Designing a nanobody against a cupin surface

How can a binder cover greasy side chains without stranding the charged ones beside them? That is the problem at this site on a cupin domain-containing protein from Spirochaetales, where strands and neighboring loops mix hydrophobic residues with glutamates and basic groups. All structures and binding outcomes here come from computation, and none is measured.

Target sequence: MSMNYFFDKDIEAFDLSDKSKRKTIAHGKNLTTCHLYFEAGGIGEPHKHPQTQVTIVLSGRFEFTLNGDTVLLSSGDSVYIPGNAEHSLVCLEKGELIDVFTPEREDLI

Starting nanobody: QVQLVESGGGLVQVGGSLRLSCVVSGSVSFLGPVGWYRQAPGKRREMVADILGLLVTNYAGSVKGRFTISRDNAKKTSYLQMNNVKPEDTGVYYCRLPSDGEYWGQGTQVTVSS

Predicted starting complex, target first:
């Protein structure tokens, strides 16, 4: 198999900063999913990529900026990020996100 | 090298206003939290205000409604607008950048006179 099952305990986190880390979880040719962990004050730096992205807030509170528009997001909120749209975030309360990309993000695997 | 420089301090009469500035320079992101602290003679340094991103601010109860924190990210600068100042606002005001390294400025003196 087992190319389609991804068990959390077997995945090591990649440290993005002293206040953030990422696990690349379920992924395939057409889609990459990441689990992001942020401490309060952690920053997702401004960036863009050709892949379309959805971000889902699992917990915590975030200021999320998409193409210069900033909103507050909390548990259950989500964002549709078109390809090549600049986005960033600031973690206000310790929390977690799921990022989903299509097509795959080979740079994250 | 990261540097925080406060300015705008000085002598102000009770009930008056003063605006403090903190300019951040060096190889550090200015997108995350920035805060203002103060220390009166013989007292511990205390939080006055912080701004966590663009939207969310927090204030010490003693200054809420009188002080306003803001930021200009293009200038990597935070401001503390102090209105209706009281004698207990006297002290040295420091800006703080809690990032990978804990950064503080050297402080600017505010003296409230009657």

Residues are numbered sequentially along each chain, without an antibody numbering scheme. Mutations are always in the nanobody, mostly named with their binding loop (CDR1, CDR2 or CDR3). Each variant is compared with the parent sequence, the best design so far.

The starting nanobody has no reliable modelled pose, so L55 in CDR2 has no contacts to describe. What does L55I do?

Result: The mutation is predicted to be helpful and is kept. I55 packs against target E63, T70, V71 and L72, and its backbone hydrogen-bonds to E63. Isoleucine branches next to the backbone and favors extended conformations, which may suit docking against a strand.

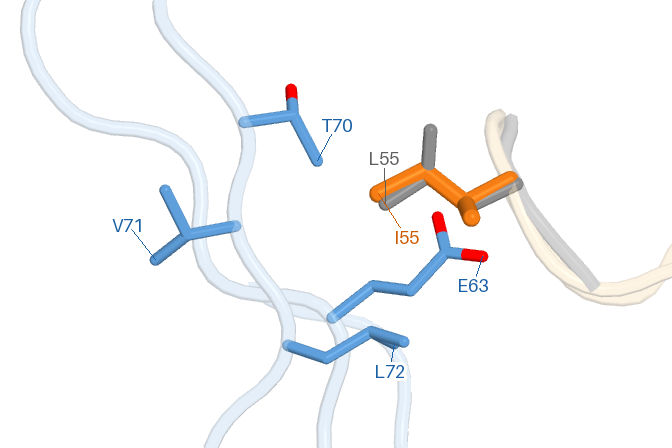
L55I beside target E63, T70, V71 and L72, with the old side chain gray, the new one orange and target residues blue. Throughout, dashed lines are the polar contacts of just the one model drawn; the description keeps to bonds found in a majority of the models.

S29 in CDR1 hydrogen-bonds to target E45, L52 in CDR2 rests on target L92, and the backbone of P98 in CDR3 hydrogen-bonds to target K19. What happens with S29Y, L52I and P98D together?

Result: This variant is predicted to bind far better and becomes the parent sequence. Y29 lies against target E45 and P46, I52 retains the L92 contact, and D98 forms a salt bridge with K19. The pose shifts: binder L54 now packs against target E63, while I55 leaves E63 and T70 and reaches L92. Ring packing and charge pairing plausibly contribute, but this comparison cannot divide the credit.

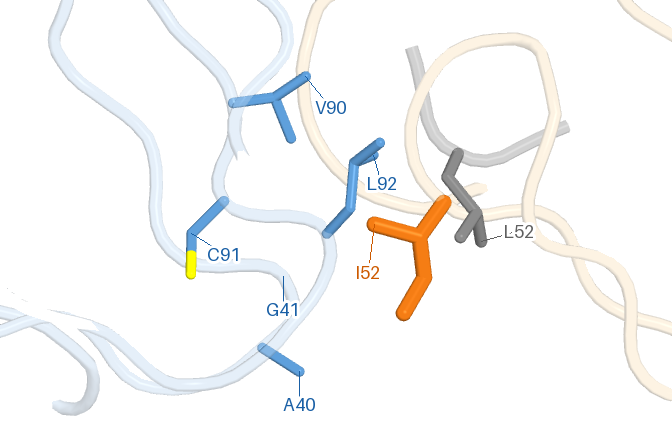
L52I with target A40, G41, V90, C91 and L92.

L31 in CDR1 leans on target I43. How does L31Q, similar in size but polar, fare?

Result: It scores far below the parent sequence, and no dependable pose remains. An amide probably pays to shed its water beside a hydrocarbon that offers no hydrogen bond in return.

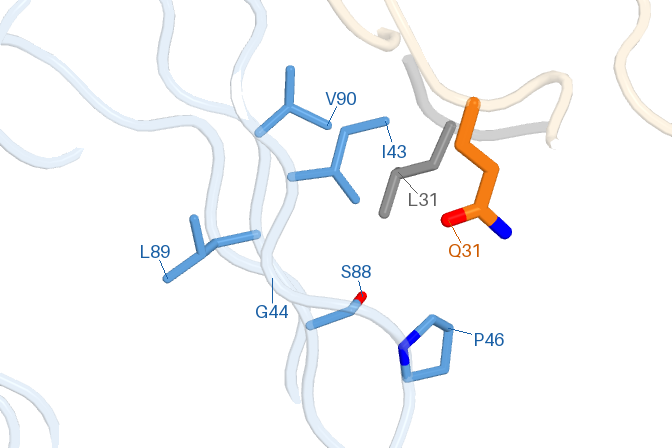
L31Q with target I43, P46, L89 and V90.

I52 sits against target L92. What follows from I52V, which removes one carbon?

Result: The mutation is expected to hurt, so I52 stays. V52 still touches L92, and binder L31 gains contact with target V90. The contacts show no obvious loss, though the shorter side chain may fill the space less well.

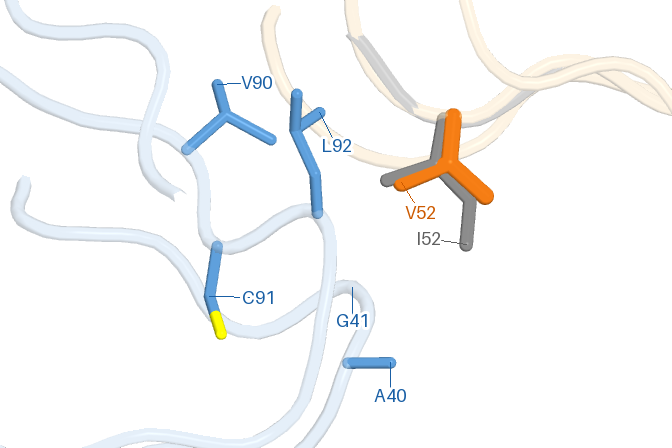
I52V with target A40, V90 and L92.

G32 in CDR1 only grazes target G41 and I43. What is the effect of adding a small side chain with G32S?

Result: Predicted binding is far worse, and the pose becomes uncertain. The loop may pass too close to the target for a side chain, or need a backbone shape that favors glycine.

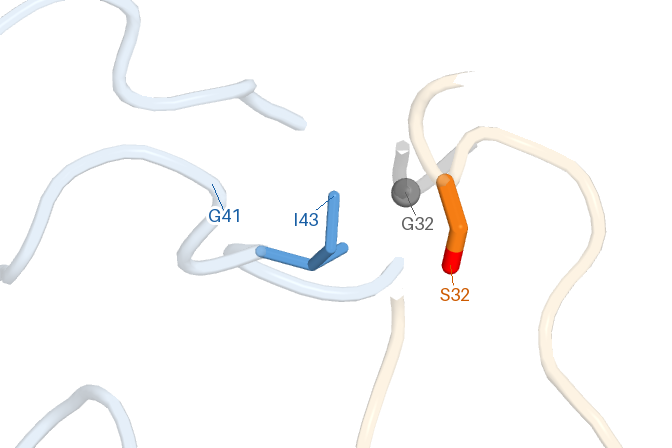
G32S with target G41 and I43.

L54 in CDR2 packs against target E63 and hydrogen-bonds to it through the backbone. Is the smaller, polar threonine of L54T a better or worse neighbor?

Result: L54T is expected to help and is carried forward. T54 preserves both interactions and adds a side-chain hydrogen bond to E63, while binder L31 picks up target V90. The hydroxyl likely gives the glutamate a partner that leucine cannot supply.

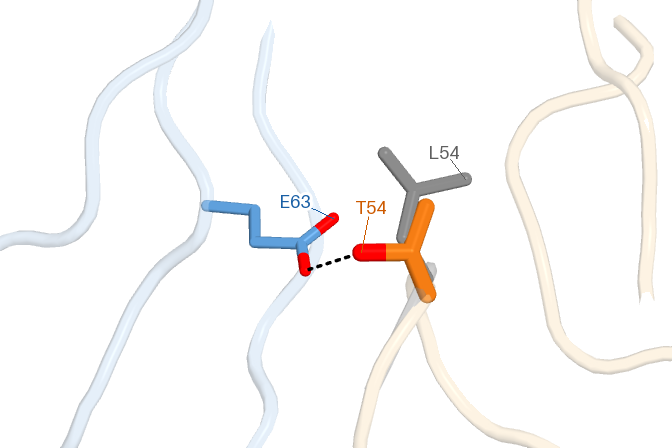
L54T with target E63.

The ring of Y29 covers target E45 and P46. What changes with Y29N?

Result: The variant scores below the parent sequence. N29 touches P46 but no longer E45. Binder L31 also reaches P46, and binder D100 moves away from the like charge of E45, yet neither change compensates. The broad aromatic face probably covers this loop better than a small amide.

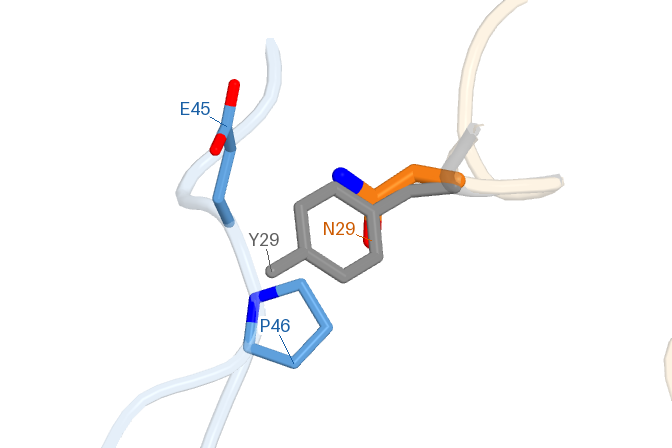
Y29N with target E45 and P46.

G53 in CDR2 brushes target E63, V90 and L92. What does G53R do, placing a long cation near that glutamate?

Result: It is predicted to be very harmful, leaving no trustworthy pose. Crowding, or the loss of glycine's backbone freedom, probably outweighs any attraction to E63.

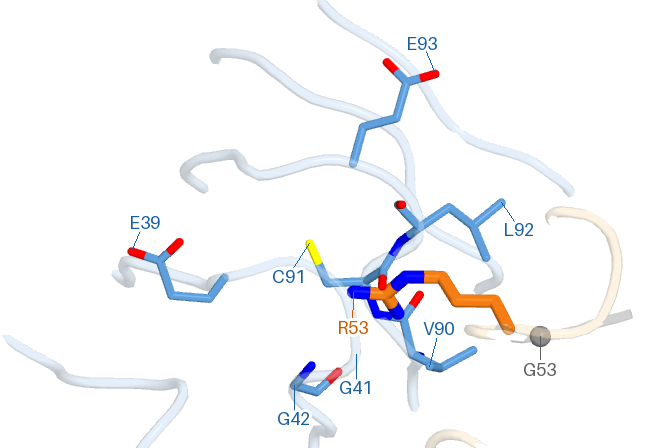
G53R laid onto the earlier design's pose, with target E39, V90, L92 and E93.

I52 now contacts both target A40 and L92. How does I52L, restoring the starting residue, compare?

Result: The reversal is predicted to bind far worse and is dropped. L52 holds A40 but loses L92, while binder L31 gains target P46. This isolates one of the three earlier mutations and shows that isoleucine matters in the present background. Since valine also falls short, both branching position and length appear to count.

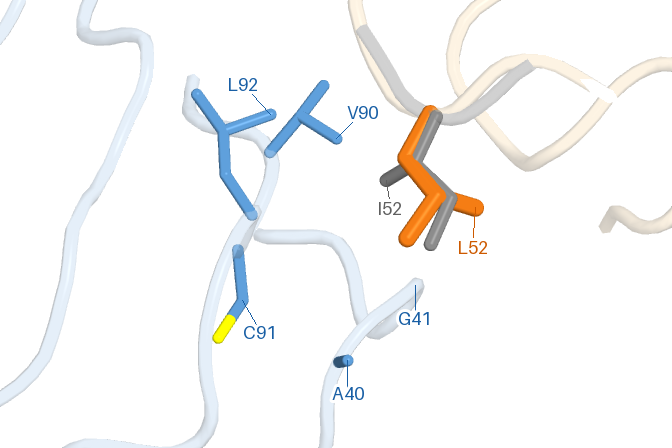
I52L with target A40, V90 and L92.

T54 packs against target E63 and hydrogen-bonds to it through both backbone and side chain. What comes of offering an opposite charge with T54K?

Result: This is expected to hurt, so T54 remains. K54 keeps only the backbone hydrogen bond and forms no salt bridge. Lysine may be too long and flexible to engage a glutamate so close by.

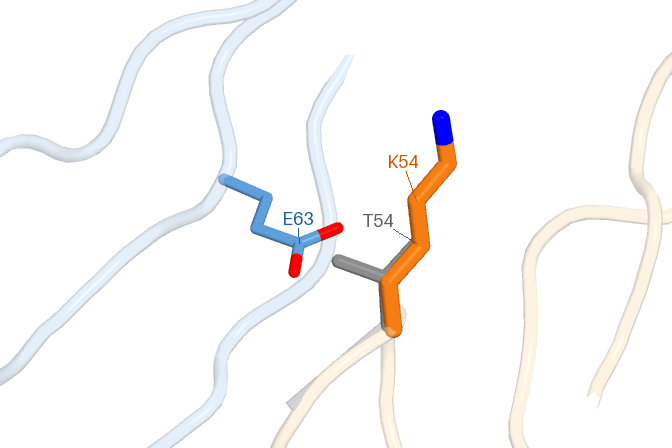
T54K with target E63.

V56 in CDR2 also touches target L92. What difference does the extra carbon of V56I make?

Result: The mutation is predicted to be harmless but brings no clear gain, and V56 is retained. I56 contacts L92 while binder I55 loses that contact, suggesting that the neighbors simply trade packing.

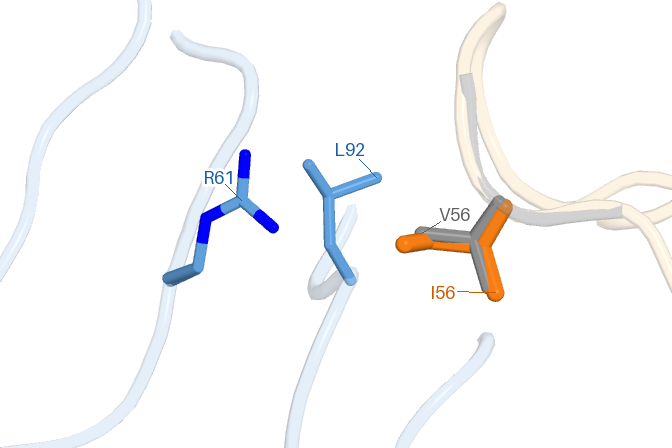
V56I with target R61 and L92.

E102 in CDR3 makes no lasting contact with the target. What happens when E102D shortens it?

Result: The variant scores above the parent sequence and replaces it. D102 has no persistent target contact either, so the contacts do not explain the gain. An effect on loop shape is one possibility.

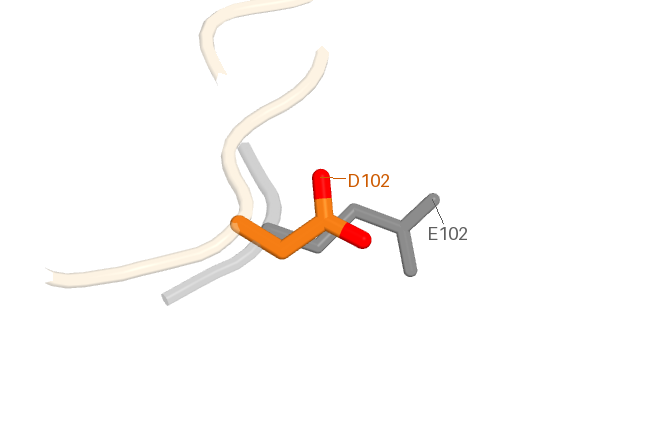
E102D, with no target residue close enough to be drawn.

Y29 packs against target E45 and P46, G32 skims target G41 and I43, and G53 skims target E63, V90 and L92. How does enlarging all three with Y29W, G32F and G53S turn out?

Result: The combination is predicted to bind far worse, with no credible pose. No single mutation can be blamed. Replacing either glycine alone is already predicted to be very harmful, so tryptophan at 29 cannot be judged here.

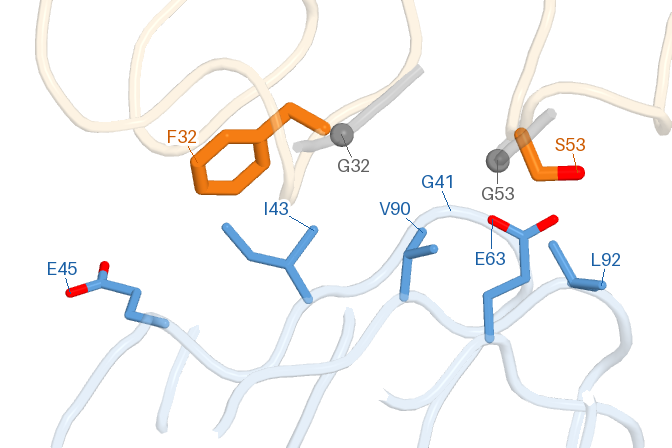
G53S and G32F laid onto the earlier design's pose, with target G41, I43, E63, V90 and L92.

L31 now nestles against target I43, L89 and V90. What does L31F, larger but still hydrophobic, do?

Result: It scores far below the parent sequence. F31 touches target P46 instead of that patch, and binder I52 loses target A40. Taken with L31Q, this suggests that the position needs leucine's shape as well as its nonpolar character.

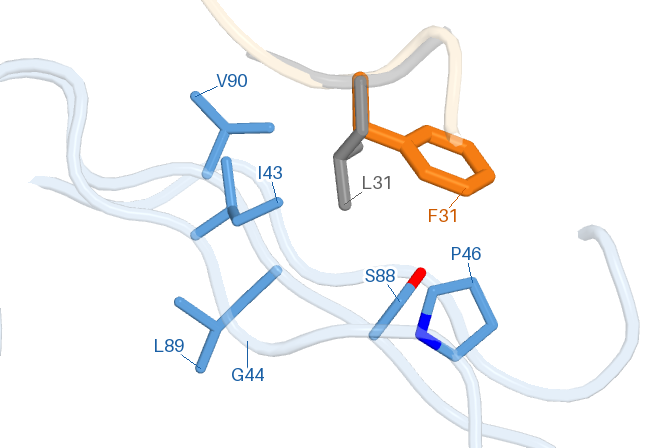
L31F with target I43, P46, L89 and V90.

I55 lies against target L72 and L92. What is the outcome of I55P?

Result: The mutation is expected to hurt badly, and the model no longer settles on a pose. Proline restricts the backbone and removes its amide hydrogen, which may distort CDR2 beside T54. It also has less reach toward the target leucines.

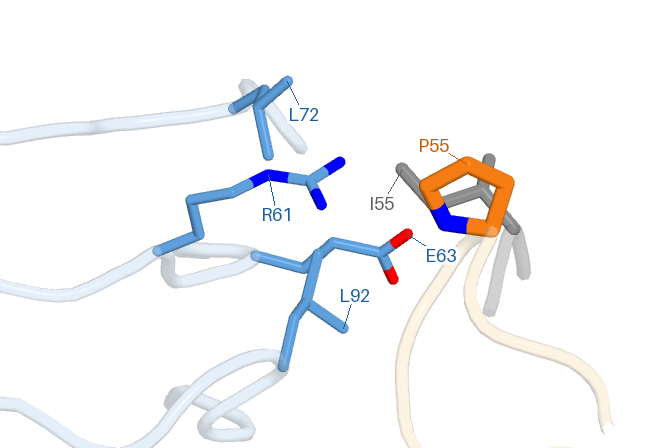
I55P laid onto the earlier design's pose, with target R61, E63, L72 and L92.

D100 in CDR3 sits near target E45, which is also negative. How does swapping that charge for a large ring with D100W fare?

Result: Predicted binding is worse, and D100 stays. W100 packs against target L16, S17, I43 and E45 and hydrogen-bonds to the I43 backbone. These attractive-looking contacts do not explain the decline, though fitting the ring might strain the loop.

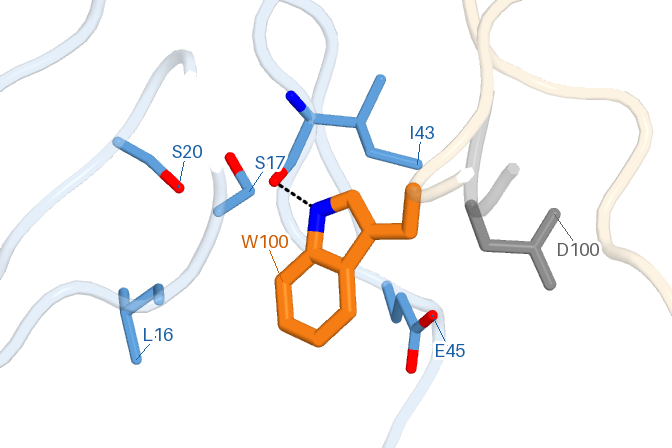
D100W with target L16, S17, I43 and E45.

S99 in CDR3 makes only glancing contact with target I43. What does the longer, nonpolar side chain of S99M do?

Result: It is predicted to be harmful and is not kept. M99 does pack against I43, so the contacts again leave the outcome unexplained. Ordering a flexible methionine may cost more than the packing returns.

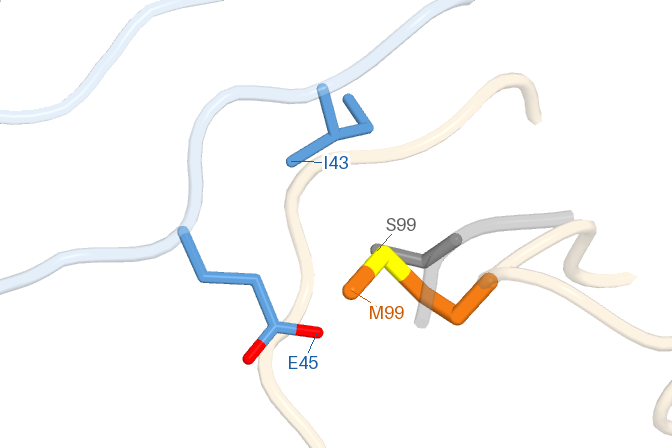
S99M with target I43 and E45.

The best design overall carries S29Y, L52I, L54T, L55I, P98D and E102D. It is predicted to bind far better than the start and has a confidently modelled interface.

Final nanobody: QVQLVESGGGLVQVGGSLRLSCVVSGSVYFLGPVGWYRQAPGKRREMVADIIGTIVTNYAGSVKGRFTISRDNAKKTSYLQMNNVKPEDTGVYYCRLDSDGDYWGQGTQVTVSS

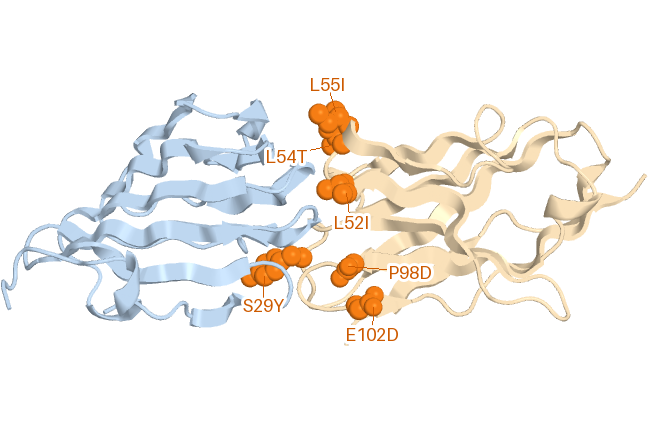
The final complex, with the target pale blue, the binder pale orange and side chains that differ from the start as orange spheres.

What does this target want from a binder? The predictions favor closely fitted aliphatic side chains on its hydrophobic strands. Binder L31 covers target I43, L89 and V90, with binder P33 nearby on target G41. Binder I52, I55 and V56 gather around target L92, with I52 also reaching A40 and I55 reaching L72. Shape matters at 52, where isoleucine outperforms both leucine and valine, whereas 56 accepts valine or isoleucine.

Around that core, the predictions favor a short hydrogen-bond donor, T54, for target E63 and an aromatic ring, Y29, over target E45 and P46. Binder D98 pairs with target K19, although its contribution is never tested alone. Aspartate is preferred to glutamate at 102 for reasons the contacts do not reveal.

The predictions argue against replacing binder G32 or G53, putting glutamine or phenylalanine at 31, lysine at 54 or proline at 55, and adding hydrophobic bulk at 99 or 100. On this surface, neither an extra contact nor an opposite charge nearby guarantees better predicted binding.